Designing a nanobody against the bacterial adapter protein ClpS

The site on ClpS, the bacterial ATP-dependent Clp protease adapter protein, posed a problem of mixed chemistry. Its helices and loops presented aromatic rings beside charged side chains and exposed backbone. A binder had to cover the nonpolar surfaces without stripping water from polar groups and leaving them unpaired. Every structure and outcome described here came from computation, and none from measurement.

Target sequence: MPNHRLSSTDVRPAEVVDSGTDVAPDTDRPWIVLVWNDPINLMSYVTLVLQKLFGYSLEKATELMLDVHNKGRAVVSSGTREHAEFDVYRLHEHGLWATMQREDT

Starting nanobody sequence: QVQLQESGGGLVQSGGSLRLSCAASRNILSLLSMGWYRQAPGNQRELVASINRNGRIIYVDSVKGRFTISRDIAENTVYLQMNSLNPEDTAVYYCKGSELVDGEFIDYWGKGTQVTVSS

This is the structural model for those sequences.
Amino acid sequence: MPNHRLSSTDVRPAEVVDSGTDVAPDTDRPWIVLVWNDPINLMSYVTLVLQKLFGYSLEKATELMLDVHNKGRAVVSSGTREHAEFDVYRLHEHGLWATMQREDT
Amino acid sequence: QVQLQESGGGLVQSGGSLRLSCAASRNILSLLSMGWYRQAPGNQRELVASINRNGRIIYVDSVKGRFTISRDIAENTVYLQMNSLNPEDTAVYYCKGSELVDGEFIDYWGKGTQVTVSS
Repeated sequence: MPNHRLSSTDVRPAEVVDSGTDVAPDTDRPWIVLVWNDPINLMSYVTLVLQKLFGYSLEKATELMLDVHNKGRAVVSSGTREHAEFDVYRLHEHGLWATMQREDT
Repeated sequence: QVQLQESGGGLVQSGGSLRLSCAASRNILSLLSMGWYRQAPGNQRELVASINRNGRIIYVDSVKGRFTISRDIAENTVYLQMNSLNPEDTAVYYCKGSELVDGEFIDYWGKGTQVTVSS
């Protein structure tokens, strides 16, 4: 994969970063985990982290990384609130910018 | 290899404050992240606060507004300022650092410092 930094796109969360601490009514929609474009990170590094943390194949991790690079964000996992919180914490510890939210309606 | 040494724990009354320090044996900017975990007896070790190399910070909900993580890059030290302490904050607090070495992610832990909050 190219050893370039992620693009410097304008696509960012709203000014308030929501790590999934809000209490919302339970629905049949899971919590999703988003990785956001952070230009400090190399594309190859993002791919490595996604493979390590989620067990993705190189092909899938590259696809998700390209979504971060080209579209500013990618959904990298989903699940219960607790599972999503764990994923956000791990992504953060690996230097990625991650948030969680209820799946879009 | 990184050595982490916590200090600043102790006994404090409810509503009080403490400041924890974690000195790293080398440049903390070479680490992916540094943070604080805590473990009360009978519980799993849980995240409290973390700062990554990009300067982004995460707090767990139970400490937001009361605890502040910060770092002094020149001193290779990460701090946890703990205000408005309550007995539920009683735990051993551990410093954690993370690193990528030759394609492998490696975690480092300090030995821990006891924080006890009396009612």

Residues were numbered sequentially along each chain, not by an antibody scheme. Of the nanobody's three binding loops, CDR1 met target Glu93, CDR2 lay against target His92 and the loops bearing Asp38 and Trp97, and CDR3 reached the target helix carrying Tyr45. The nanobody's framework added contacts with target Tyr89 and Glu93. All replacements were made in the binder, and each variant was compared with the working design, the best one up to that point.

1. The CDR2 replacements N52Q and N54G scored far below the starting design. Binder Asn52 had rested against target His92 and Gly95, while binder Asn54 had touched target Ile40 and hydrogen-bonded to Asp38 and the Gly95 backbone. The variant could not be placed reliably on ClpS. Lengthening one amide side chain and deleting the other may have spoiled the loop's fit, but their effects could not be separated.

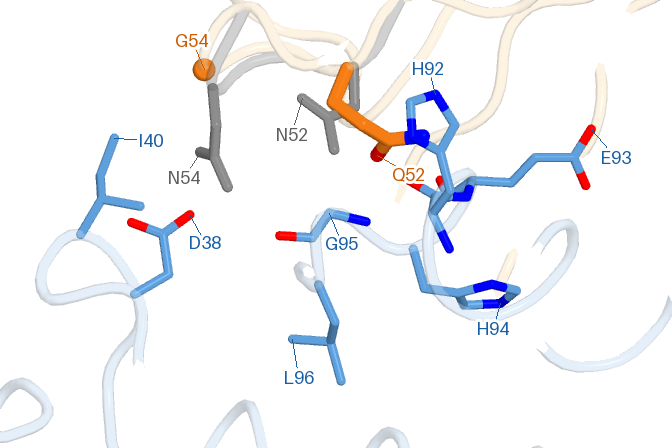
N52Q and N54G are laid onto the earlier pose near target Asp38, His92 and Gly95, with old side chains gray, new ones orange and target residues blue. Each close-up shows one of several predicted models, with close polar atoms joined by dashes; only those that persist from model to model count as bonds in the text.

2. With I51L and N54S in CDR2, the variant scored above the starting design and became the working design. Binder position 51 only grazed target His92 with either side chain. The smaller Ser54 kept the hydrogen bond to target Asp38, though not the asparagine's other contacts. Elsewhere, binder Asn52 gained a hydrogen bond to the target Leu96 backbone, binder Arg53 gained one to target Asn41, and binder Leu32 met target His94. The pair may have let the loops settle more closely.

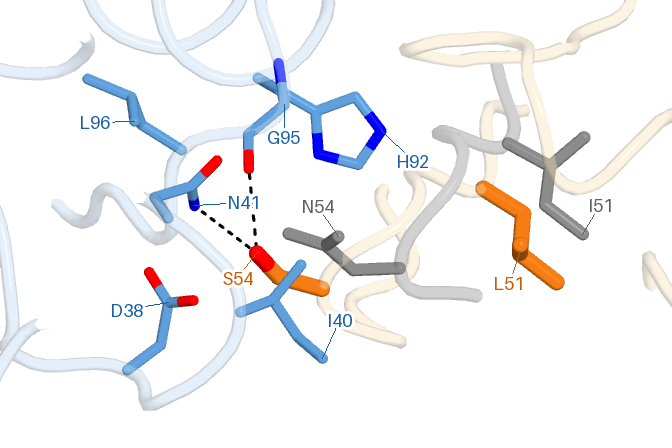
N54S and I51L are shown with target Asp38, Asn41, His92 and Leu96.

3. S98M, in CDR3, scored above the working design and was carried forward. Serine had scarcely reached target Glu93, whereas methionine packed against both Glu93 and His94. Its long, flexible, nonpolar side chain probably filled space that serine had left empty.

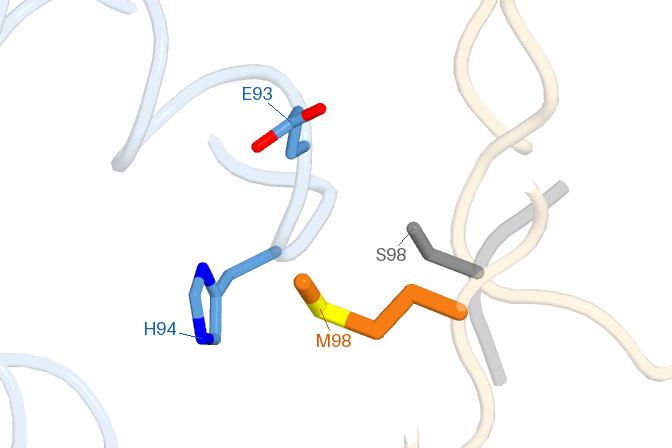
S98M is shown beside target Glu93 and His94.

4. The variant carrying R56L in CDR2 scored below the working design. Binder Arg56 had formed a salt bridge with target Asp38 and lain against Trp97, although it also approached the like charge of target Arg12. Leucine kept only the tryptophan contact. The pose shifted, and binder Ser54 traded its hydrogen bond to target Asp38 for bonds to Asn41 and the Gly95 backbone. Depriving the aspartate of both partners, with little packing in return, was a plausible cost.

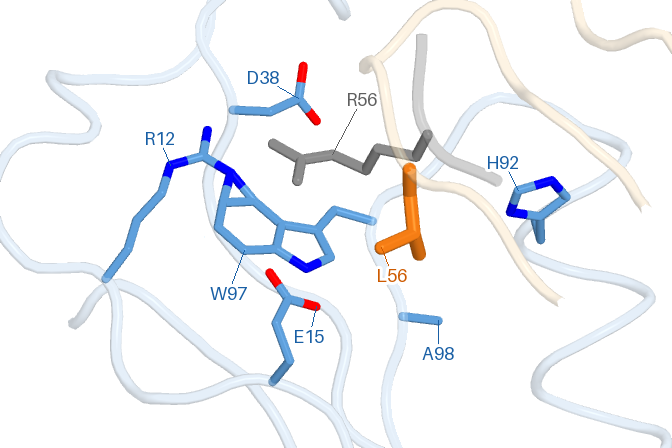
R56L is shown among target Arg12, Asp38 and Trp97.

5. R53G, also in CDR2, gave a score below that of the working design. The arginine's hydrogen bond to target Asn41 disappeared, as did the bonds from binder Asn52 to target Leu96 and from binder Ser54 to target Asp38. A new salt bridge between binder Glu104 and target Lys52 did not make up the difference. The spread of the losses suggested that glycine had loosened the loop.

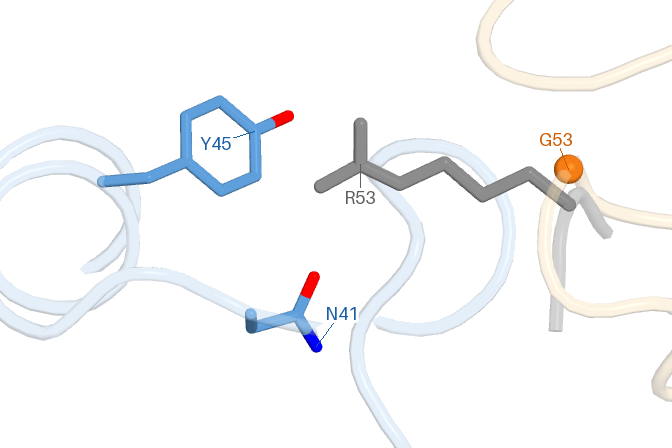
R53G is shown with target Asn41 and Tyr45.

6. Combining S50D and R56H in CDR2 put the score far below the working design's. Binder Asp50 preserved serine's hydrogen bonds to target His92, and binder His56 stayed against target Trp97 but lacked the salt bridge to Asp38. Binder Tyr37 switched its hydrogen bond from target Glu93 to Tyr89. Adding a carboxylate while removing a positive charge may have suited this partly acidic surface poorly.

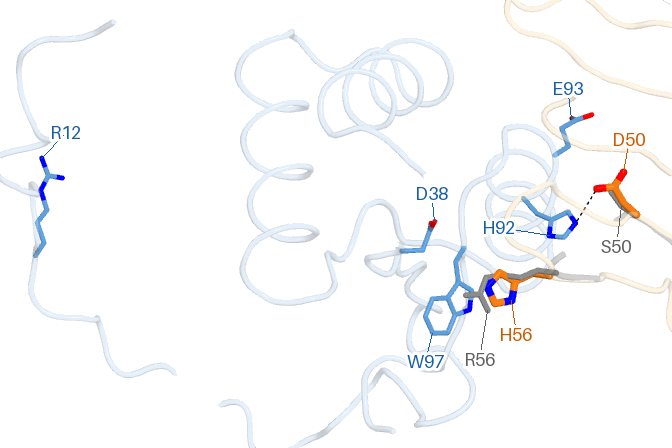
R56H and S50D are shown with target Asp38, His92, Glu93 and Trp97.

7. N52L in CDR2 and F105Q in CDR3 together scored far below the working design. Binder Asn52 had hydrogen-bonded to the target backbone at His92 and Leu96, and binder Phe105 had nestled among target Tyr45, Leu48, Lys52 and His94. No dependable pose emerged for the variant. Either mismatch could have mattered, since a leucine side chain cannot form hydrogen bonds and glutamine offers a polar amide in place of a broad ring.

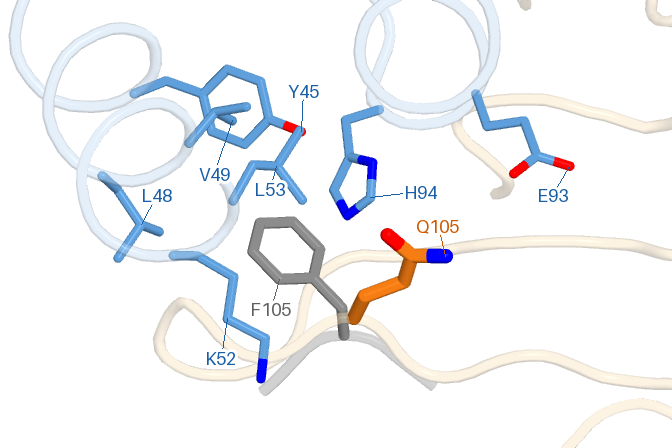
F105Q is laid onto the earlier pose among target Tyr45, Leu48, Lys52 and His94.

8. A variant with S33A in CDR1 and N52G in CDR2 scored far below the working design. The hydroxyl of binder Ser33 had bonded to the backbone of target Glu93, so both replacements removed groups that held the target's main chain. Such bonds demand precise geometry and probably helped to orient the nanobody, whose position now became uncertain.

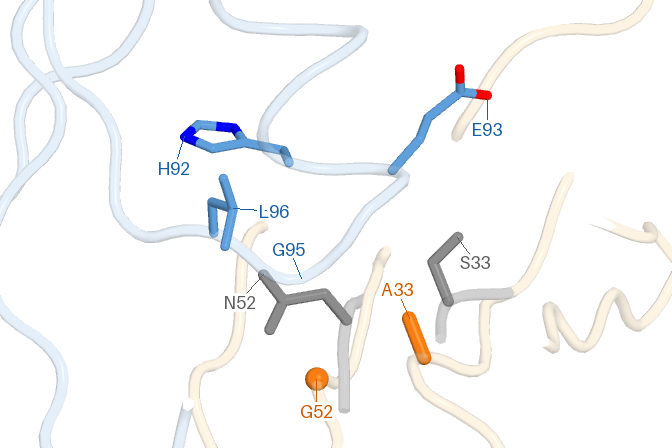
N52G and S33A are shown with target His92, Glu93, Gly95 and Leu96.

9. The CDR2 pair R53L and I58F scored far below the working design. Binder Leu53 lost arginine's bond to target Asn41 and found no lasting partner. Binder Phe58 touched target Tyr89 and His92, as isoleucine had, but binder Ser50 lost its backbone hydrogen bond to that histidine. The larger ring may have disturbed its neighbours, although the change at position 53 could also have contributed.

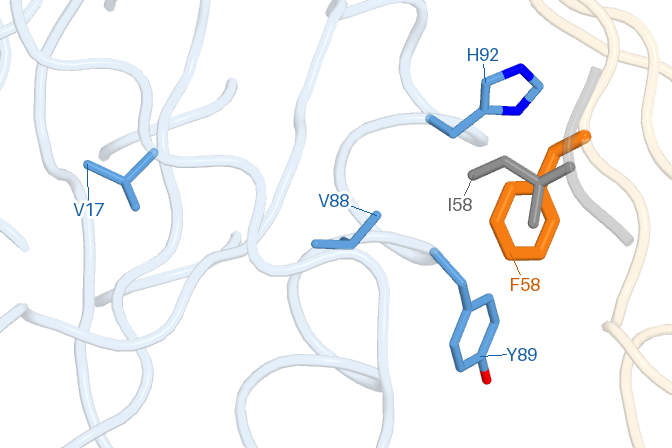
I58F is shown near target Val88, Tyr89 and His92.

10. When R56G in CDR2 was joined with F105I in CDR3, the variant scored below the working design. Binder Gly56 made a backbone hydrogen bond to target His92 but gave up the contacts with Asp38 and Trp97. Binder Ile105 still reached target Lys52 and His94, yet no longer Tyr45 or Leu48. Reduced coverage at both positions was a likely explanation.

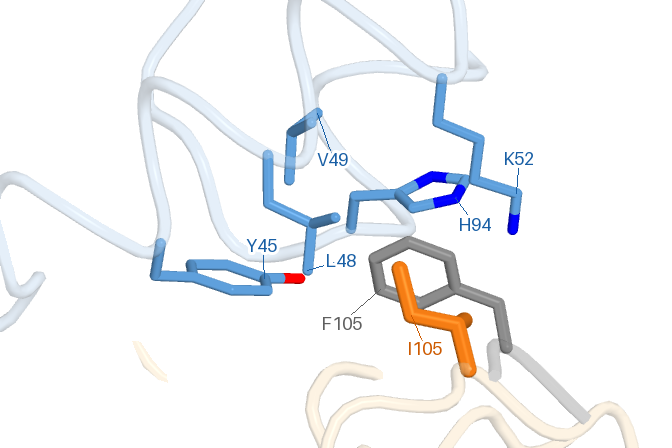
F105I is shown with target Tyr45, Leu48, Lys52 and His94.

11. S54R in CDR2 and M98L in CDR3 produced a score below the working design's. Binder Arg54 turned serine's hydrogen bond with target Asp38 into a salt bridge, and binder Leu98 retained methionine's partners, target Glu93 and His94. However, binder Asn52 lost its hold on target Gly95 and Leu96, and binder Leu32 left target His94. The new charge pair apparently did not repay these disturbances.

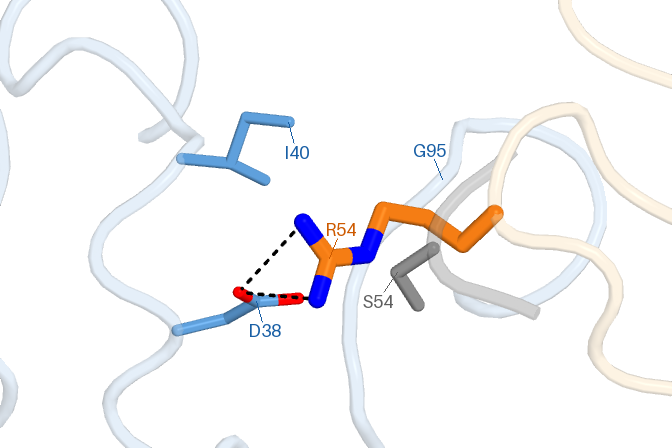
S54R is shown beside target Asp38, Ile40 and Gly95.

12. The replacements R53A in CDR2 and L100P in CDR3 scored far below the working design. Binder Ala53 lost the bond to target Asn41 and merely brushed Tyr45, while binder Pro100 gave up leucine's packing against that tyrosine. The nanobody shifted, and its Ser50 lost the backbone bond to target His92. Proline's restricted backbone may also have reshaped CDR3, but it was not tested alone.

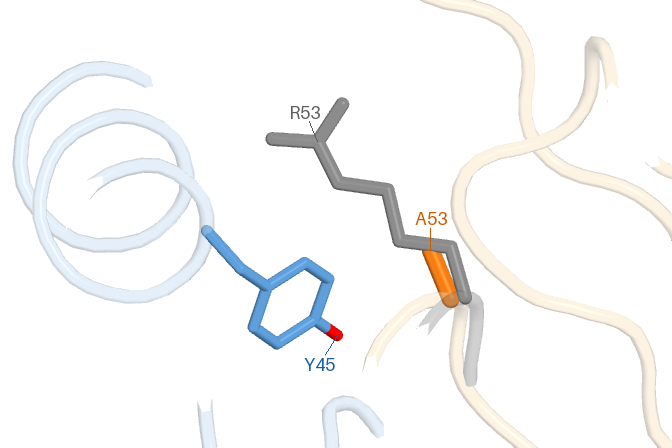
R53A is shown near target Tyr45, with the old binder laid onto the new pose.

13. With S54L and R56L in CDR2, the variant scored above the working design and took its place. Binder Ser54 had contacted target Asp38 and Ile40, whereas Leu54 packed against both of these and also target Gly95, Leu96 and Trp97. Binder Leu56 lay on the same tryptophan, without arginine's salt bridge or its closeness to target Arg12. Because R56L alone had scored lower in variant 4, the leucine at 54 made the difference. Its broad packing probably outweighed the lost polar bonds, an example of how a replacement's value can depend on its neighbour.

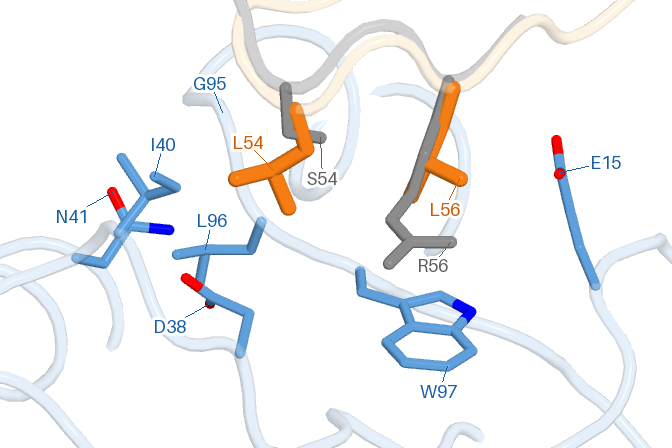
S54L and R56L are shown with target Asp38, Ile40, Gly95, Leu96 and Trp97.

14. R53G in CDR2 with F105Y in CDR3 scored far below the new working design. Binder Arg53 had by now come to rest against target Gly95, and binder Phe105 still lay among target Tyr45, Leu48, Lys52 and His94. The variant's placement was too uncertain to define contacts. Glycine had already been unfavorable alone, and tyrosine's hydroxyl may have added crowding or an unpaired polar group.

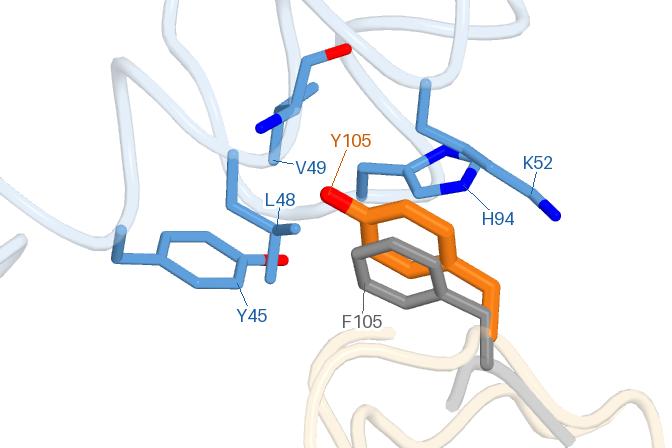
F105Y is laid onto the earlier pose near target Tyr45, Leu48, Lys52 and His94.

15. The CDR1 replacement L32K scored about level with the working design and was not kept. Lysine touched target Tyr45 and His94 just as leucine had, presumably through the hydrocarbon part of its side chain. Binder Tyr37 lost its bond to target Glu93, and binder Phe105 lost contact with target Leu48, with little net effect.

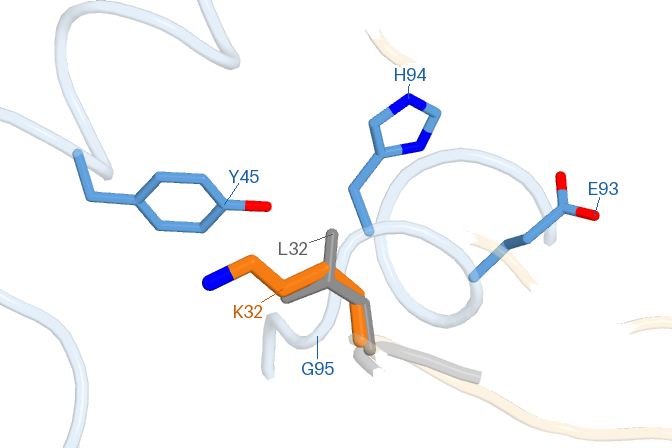
L32K is shown with target Tyr45, Glu93 and His94.

16. Together, L54R and I58F in CDR2 scored far below the working design. Binder Arg54 formed a salt bridge with target Asp38 and still touched Ile40, but surrendered the packing on target Gly95, Leu96 and Trp97. Binder Phe58 kept target Tyr89 and lost His92. The pose moved, and hydrogen bonds from binder Tyr37 and Ser50 were lost. As in variants 9 and 11, bulkier residues here seemed to unsettle the surrounding contacts.

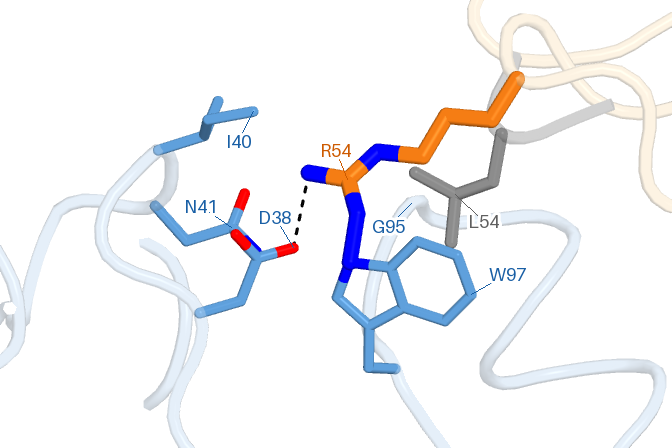
L54R is shown near target Asp38, Ile40 and Trp97, with the old binder laid onto the new pose.

17. The variant bearing S50D and I58V in CDR2 scored far below the working design. Both original residues had engaged target His92, serine through hydrogen bonds and isoleucine through packing that extended to target Tyr89. The prediction gave no trustworthy arrangement for the new complex. Aspartate may have been costly to bury and valine too short, but neither was examined separately.

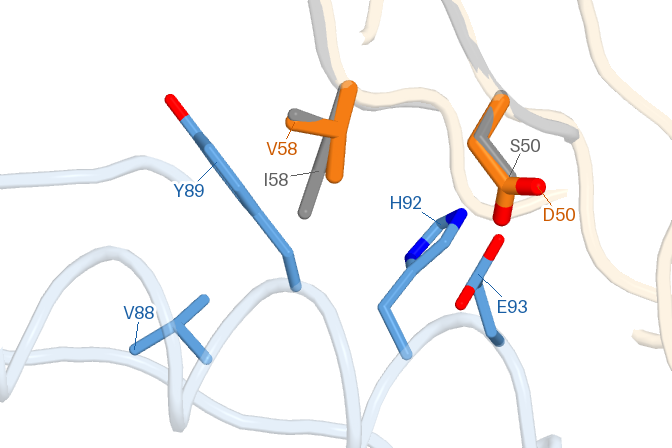
I58V and S50D are laid onto the earlier pose beside target Tyr89, His92 and Glu93.

18. F105L, in CDR3, scored below the working design. Leucine preserved the contacts with target Tyr45, Lys52 and His94 but did not reach Leu48. Binder Asp61 also came near the like charge of target Glu85. Nonpolar character alone thus seemed insufficient at position 105, where the larger, flat ring probably fitted more fully.

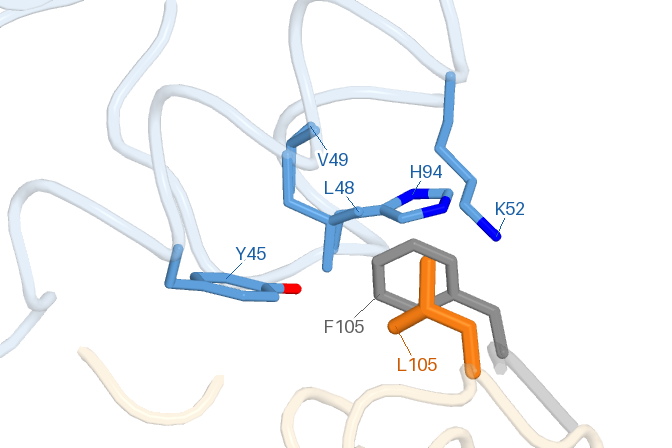
F105L is shown among target Tyr45, Leu48, Lys52 and His94.

The best design overall was variant 13, which carried I51L, N54L, R56L and S98M relative to the start. It scored far above the starting nanobody, and its interface was predicted with confidence.

Final sequence: QVQLQESGGGLVQSGGSLRLSCAASRNILSLLSMGWYRQAPGNQRELVASLNRLGLIIYVDSVKGRFTISRDIAENTVYLQMNSLNPEDTAVYYCKGMELVDGEFIDYWGKGTQVTVSS

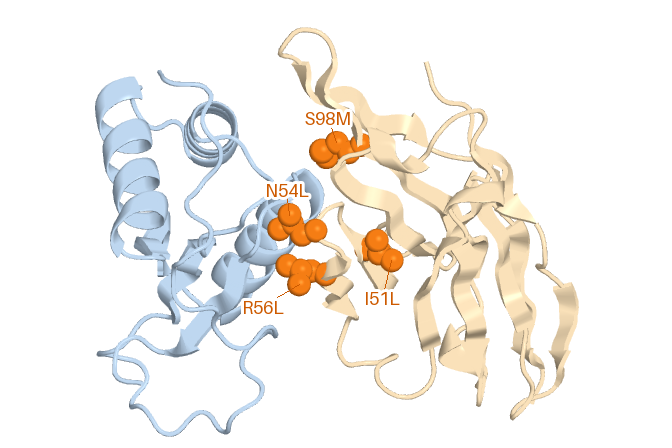
The whole final complex is shown with ClpS pale blue, the nanobody pale orange and the side chains of I51L, N54L, R56L and S98M as orange spheres.

The predictions favored a binder with a polar center flanked by close packing. At the center, binder Ser33, Tyr37 and Lys96 engaged target Glu93, while binder Ser50 and Asn52 hydrogen-bonded to target His92 and the nearby backbone. Small, neutral hydrogen-bonding side chains appeared to suit positions 33, 50 and 52, although each was changed only alongside another replacement.

Around that center, the predictions favored paired leucines at binder positions 54 and 56 over the target's Ile40 and Trp97 loops, methionine at 98 against target Glu93 and His94, and phenylalanine at 105 against the target's Tyr45 helix. The best design also retained binder Arg53, Ile58 and Leu100, while position 32 tolerated either leucine or lysine. The changes to avoid, many judged only from pairs, were glycine at the contacting CDR2 positions, aspartate at 50, phenylalanine at 58, proline at 100, a smaller or more polar residue at 105, and removal of Arg56 without added packing at 54. Near target Asp38, broad nonpolar contact was predicted to serve binding better than a salt bridge.